User: The target is an XRE family transcriptional regulator from Eubacterium, possibly just one domain of it. Where does this 65-residue minibinder sit on it?

Target: MDYAKIIGSNIRYERKRRGLTIDDFAKVIGMAPGFLGLIERGQRGTSVKNMVAIAEFFDISLDDLITKDLSNGGADMKDMENTRSAKARRALRSLVSSLTEDEIVFITSVIKSMNKMNTGFID

Starting binder: MSYLERQYRRTLRRVDRARAREVRRAIRRGASEETVRRINRRYDRYTLITVTLYEYYAAEEEERQ

Co-folded model of the target and the binder:
């Protein structure tokens, strides 16, 4: 489980739903905007003191900030990670990360076909 | 058979036909065995992509029930 990614996505969600820019929120919590951006993208962790301050500002528990997917009604991230569709999504993400341009064109056509999109195949 | 399964099988057939055409063309042009292997590796990737997408959508459909 990547806690930095969970925490970062939750911070971004709570900030955005309140209409705060990164600059506004950074000022509120006493953090450099660039550093907050790294935290939100899950590229950097932050101190417990900062996490407590953030949780208090959003009026959520620290446990919710760390362990839940707040964009999805607070579902436990561990349970979501183990669903069959979540496992398949991870496999797809791994595959997509190395696609050539021709393979990207191909995958796009297959997505359109399987999603009941009314589009023709390129061939 | 479901819509998803029909599109999956149709896509696999399209991939297989395209593979056969490209391999046949390469052989007619006197391509090396290395070139034919590269063609097959590319189409193996298309098959993998198709299977992976099918698994994703099939799992989502099942979980909606």

Expert: It lies along the target's helical stretch from R84 to N115, which mixes nonpolar side chains with charged and polar ones. The binder's second helix makes most of the contact, with help from its first. All structures and outcomes here are computed, not measured.

User: Take T to F at position 50 with E to D at 62. Which is predicted to bind more tightly, this variant or the starting design?

Expert: The starting design, by far. Its T50 only grazes target M114, and its E62 forms a salt bridge with target R84. The variant has no reliable modelled placement, so excess bulk at 50 and shorter reach at 62 are only possibilities.

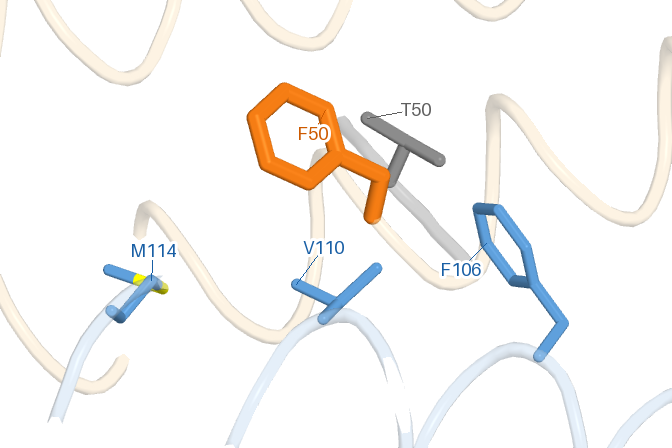
T to F at position 50 near target F106, V110 and M114, with the old side chain gray, the new one orange and target residues blue. Each close-up shows one of several predicted models, with close polar atoms joined by dashes; a bond that most other predictions lack is treated as absent in the text.

User: Does I to T at position 49, with E to T at 63, strengthen predicted binding?

Expert: No, it weakens greatly, and the variant finds no convincing position. Binder I49 rests against target L95, L99 and I107, while E63 hydrogen bonds to target S85 and the backbone there and at R84. A small polar threonine probably suits that greasy patch poorly, but neither swap is isolated.

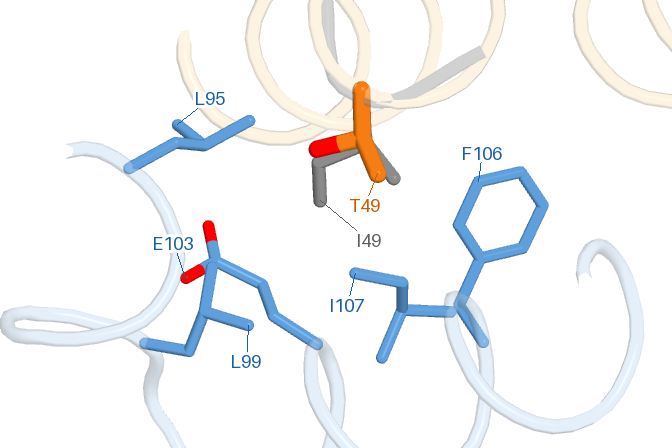
I to T at position 49, overlaid on the earlier pose, with target L95, L99 and I107.

User: Is it true that T to V at position 52 leaves predicted binding unaffected?

Expert: No, it rises sharply. Threonine touches target A91 and L92, and valine adds L95. The two are similar in shape, so replacing a hydroxyl with a methyl probably suits these nonpolar surroundings. Elsewhere, binder R45 gains a hydrogen bond to the backbone of target S98, while binder Q7 and Y57 lose theirs to target S113 and N115. This variant becomes the running best.

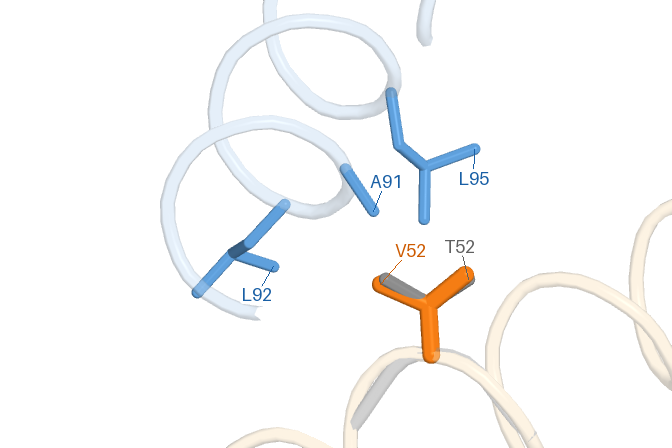
T to V at position 52 with target A91, L92 and L95, the old binder overlaid on the new pose.

User: Would you expect V to M at position 51 to loosen the binder's hold?

Expert: No, the predicted hold is about the same. Valine touches target L20 and V28, outside the main site, and methionine has no consistent partner, suggesting those contacts matter little. V51 stays.

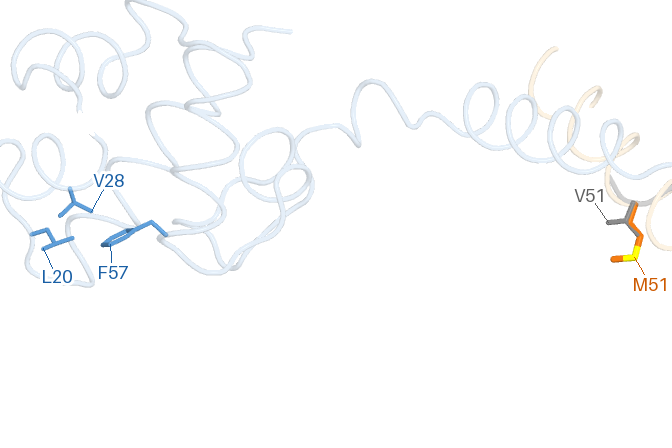
V to M at position 51 with target L20, V28 and F57.

User: Claim: a variant with Y to W at position 8 and L to F at 53 binds about as well as the running best. True or false?

Expert: False; it is predicted to bind worse. Binder position 8 loses its hydrogen bond to target D24, keeps M114 and reaches I107 and V110. Position 53 keeps target I107 and I111 but trades V110 for L92 and L95. The binder shifts, and its Y3, L4 and Q7 lose contacts with target S113 and M114. Either larger ring may be pushing it out of place.

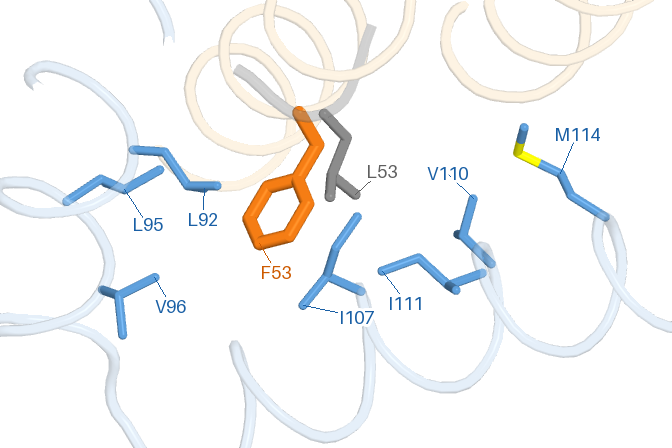
L to F at position 53 with target L92, L95, I107, V110 and I111.

User: Compare Q to L at position 7 plus A to R at 59 with the running best. Which is modelled to bind more tightly?

Expert: The running best, by a wide margin. Its Q7 lies against target S113, and its A59 against target R84 and S85. The variant cannot be placed with confidence. A long positive side chain beside R84 could crowd and repel it, though the swap at 7 may also contribute.

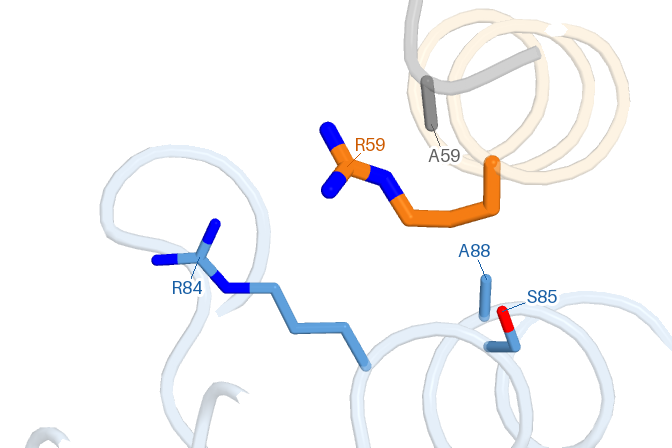
A to R at position 59 with target R84, S85 and A88.

User: Does I to L at position 49, alone, bring stronger predicted binding?

Expert: No, much weaker. Leucine keeps target L95, L99, E103 and F106 but loses I107, and binder R45 loses a hydrogen bond to target S98. Since both side chains are equally large and nonpolar, the patch seems to favor isoleucine's shape, branched close to the backbone.

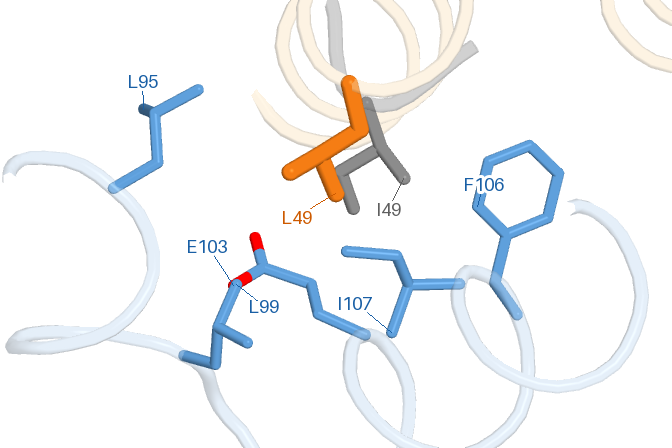
I to L at position 49 with target L95, L99, E103, F106 and I107.

User: Is it true that L to V at position 4, with T to L at 11, leaves predicted binding unaffected?

Expert: No, it drops steeply. Binder L4 rests on target M114, which the shorter valine only brushes. Position 11 makes just glancing contact near target V110 either way. Binder Q7 and Y8 also come away from target S113 and M114, so the first helix may be less well seated, through either swap.

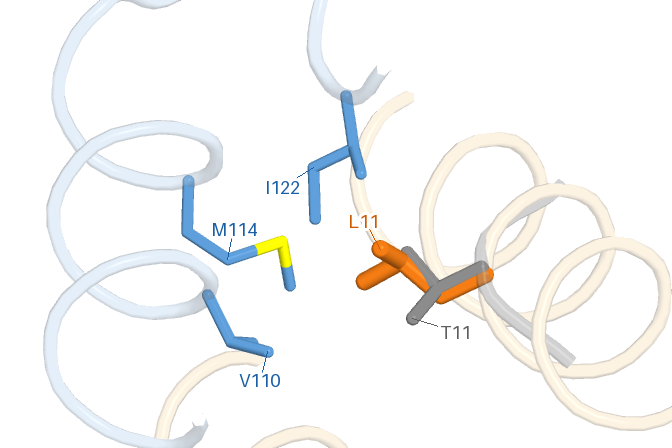
T to L at position 11 with target V110, M114 and I122, the old binder overlaid on the new pose.

User: Would you expect R to Y at position 45, with Y to F at 46, to loosen the hold?

Expert: Yes, the predicted hold is far looser, with no dependable pose. Binder R45 forms a salt bridge with target E103 and hydrogen bonds to target S98, while Y46 leans on target E103 and F106. Tyrosine cannot supply the charge, a plausible cause, although the hydroxyl at 46 goes too.

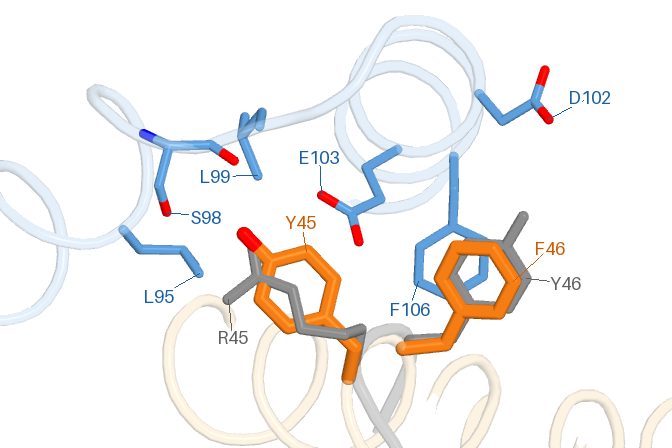
R to Y at position 45 and Y to F at 46, overlaid on the earlier pose, with target S98, E103 and F106.

User: Claim: V to L at position 52 binds about as well as the running best. True or false?

Expert: False; predicted binding is far worse. Both residues touch target A91, L92 and L95, so those contacts alone don't explain it. Binder E63 does lose its close fit against target S85. Together with the threonine result, this suggests a spot that needs a side chain both nonpolar and compact.

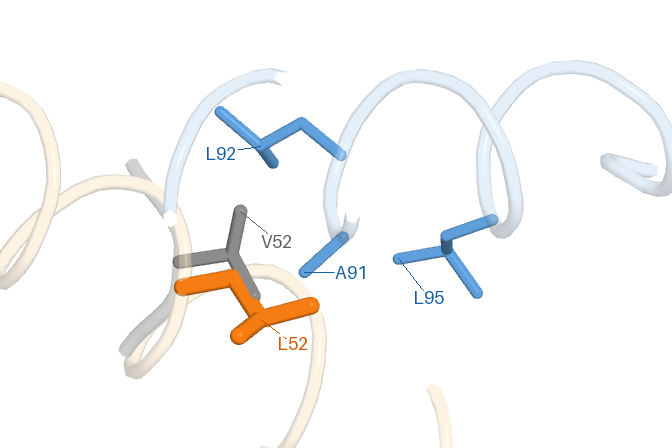
V to L at position 52 with target A91, L92 and L95.

User: Which is predicted to bind more tightly, the running best or a variant with Y to L at position 3 and R to M at 45?

Expert: The running best, by a long way; the variant's placement is uncertain. Binder Y3 hydrogen bonds to the backbone of target S113 and lies against K116. Methionine keeps much of arginine's length but has no charge for target E103. Both variants lacking R45 fare badly, which hints at its importance, but each carries a second swap.

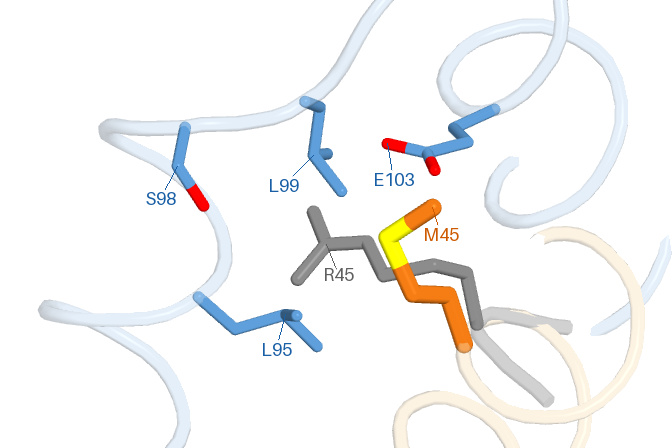
R to M at position 45, overlaid on the earlier pose, with target L95, S98, L99 and E103.

User: Does T to E at position 47 strengthen predicted binding?

Expert: No, it roughly matches the running best. Threonine touches target K27 and V28, whereas glutamate makes no lasting contact, and binder V51 leaves target L20. Again, contacts outside the main site look dispensable. T47 stays.

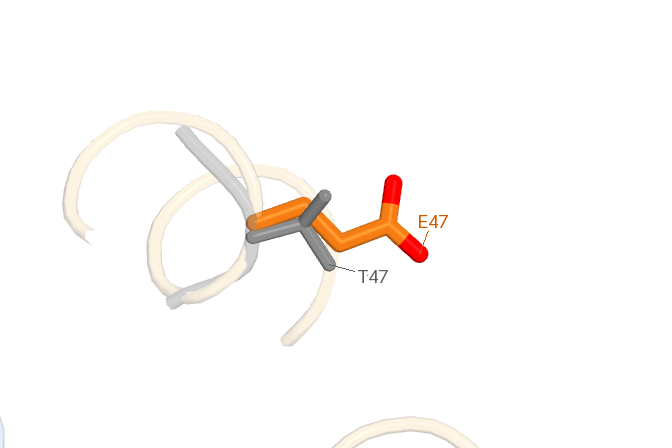
T to E at position 47, the old binder overlaid on the new pose, with no target residue close enough to draw.

User: Is it true that L to V at position 53, with Y to F at 57, leaves predicted binding unaffected?

Expert: No, it rises. Valine keeps target I107, V110 and I111 and adds M114. Phenylalanine keeps target M114 and N115 and adds I111, and binder Y54 now reaches M114 too. A smaller side chain and a ring without its hydroxyl may let the helix settle against this nonpolar surface, though the credit cannot be divided. Both swaps join V52 in the running best.

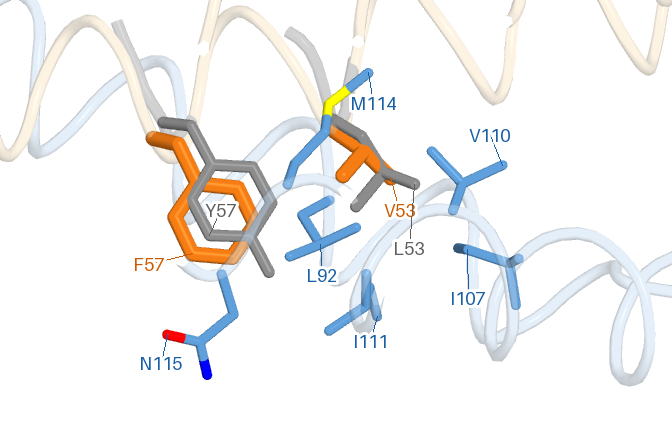
L to V at position 53 and Y to F at 57 with target I107, V110, I111, M114 and N115.

User: Would you expect Y to W at position 3 to loosen the hold?

Expert: No, the modelled hold is essentially unchanged. Tryptophan gives up the hydrogen bond to the backbone of target S113, keeps K116 and adds M114 and T119, while binder V53 loses target M114. The gains and losses may cancel. Y3 stays.

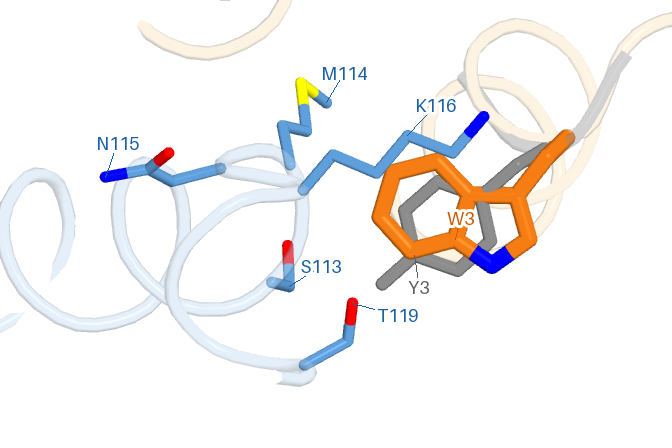
Y to W at position 3 with target S113, M114, K116 and T119, the old binder overlaid on the new pose.

User: Claim: E to A at position 55 binds about as well as the running best. True or false?

Expert: False; it is predicted to bind worse. The salt bridge to target R84 disappears, leaving only a faint touch on target A88, and binder E63 loses its hydrogen bond to target S85. The charge pair probably helps anchor this end of the helix.

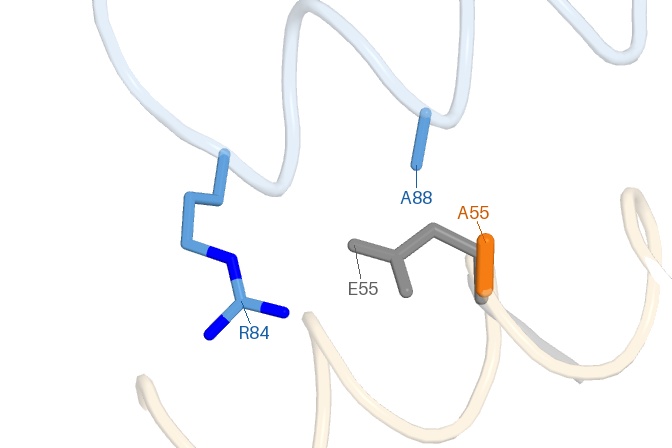
E to A at position 55 with target R84 and A88.

User: Compare E to A at position 63 with the running best. Which is predicted to bind more tightly?

Expert: Neither; they look equivalent. Alanine loses the hydrogen bond to target S85 and the salt bridge to target R89. However, binder E60 picks up R89 and the backbone of binder A59 bonds to S85, so neighbors appear to compensate. E63 stays.

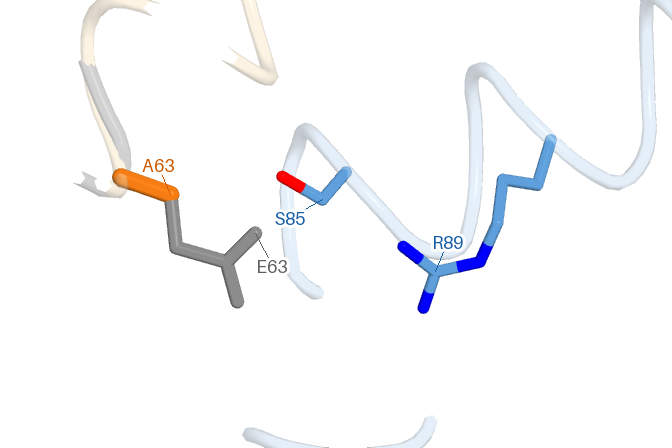
E to A at position 63 with target S85 and R89.

User: Does V to I at position 15, with Y to R at 56, bring stronger predicted binding?

Expert: No, it weakens. Position 15 still touches target F106, and 56 still touches target R89 and L92, though binder V53 loses target M114. The contacts say little about why. Replacing an aromatic ring with a positive charge beside R89 could be unfavorable, but that swap is not isolated.

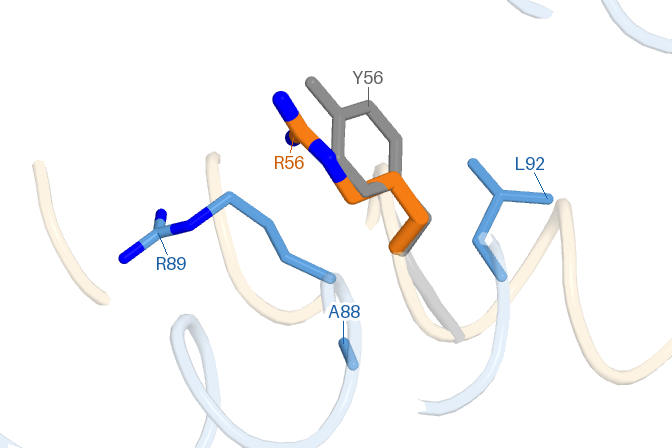
Y to R at position 56 with target A88, R89 and L92, the old binder overlaid on the new pose.

User: Is it true that A to N at position 59 leaves predicted binding unaffected?

Expert: No, it falls sharply. Both residues sit against target R84 and S85, so no lost contact accounts for it. There may be room only for a very small side chain, which would also fit the variant with arginine here.

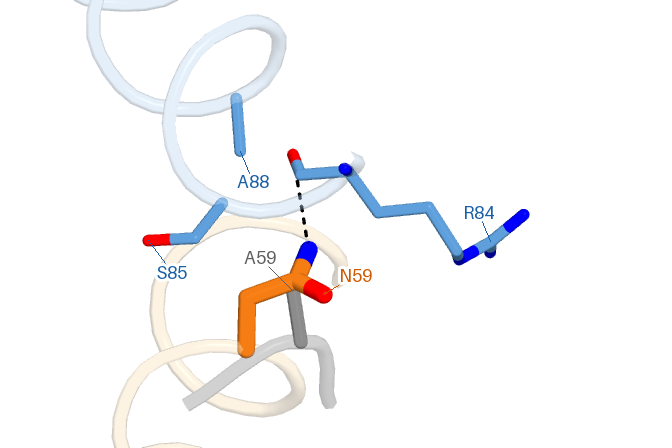
A to N at position 59 with target R84, S85 and A88.

User: Would you expect Y to L at position 3, with F to N at 57, to loosen the hold?

Expert: Yes, the predicted hold loosens greatly, and the binder shifts. Leucine keeps neither target S113 nor K116. Asparagine hydrogen bonds to target N115 but abandons I111 and M114. One polar bond probably cannot replace the ring's nonpolar contact, though either swap could be responsible.

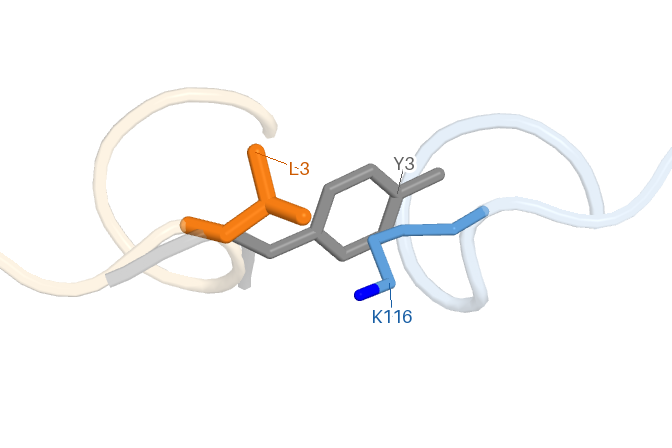
Y to L at position 3 with target K116, the old binder overlaid on the new pose.

User: Which design comes out best overall?

Expert: The one with T to V at position 52, L to V at 53 and Y to F at 57. It is predicted to bind far better than the start, with a confidently modelled interface.

Final binder: MSYLERQYRRTLRRVDRARAREVRRAIRRGASEETVRRINRRYDRYTLITVVVYEYFAAEEEERQ

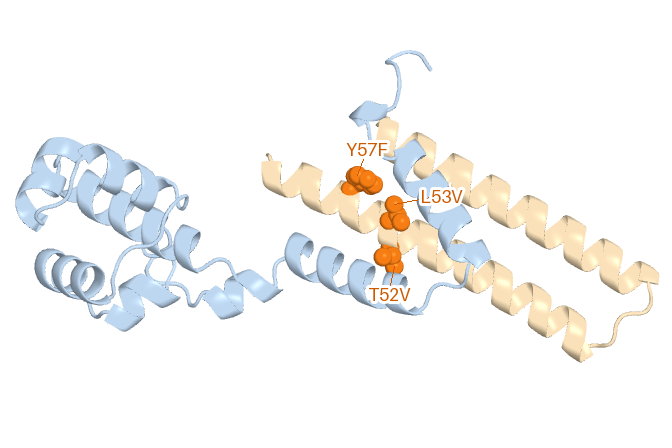
The whole final complex, target pale blue and binder pale orange, with side chains that differ from the start as orange spheres.

User: What does this target want from a binder?

Expert: The predictions favor a closely fitted nonpolar face on the second helix. That means isoleucine at binder position 49 for target L95, L99 and I107, and valine at 52 for target A91, L92 and L95. Binder V53 and F57, supported as a pair, cover target I107, V110, I111 and M114.

Around that core, they favor glutamate at binder position 55 for target R84 and a tiny alanine at 59. With less certainty, since these change only alongside other swaps, they favor keeping binder R45 for target E103 and S98, Y56 for target R89 and L92, and L4 for target M114. Binder positions 47, 51 and 63 tolerate the swaps tried, and 3 accepts another aromatic ring.

They disfavor leucine at binder position 49 or 52, a hydroxyl at 52, a larger side chain at 59 and loss of the charge at 55.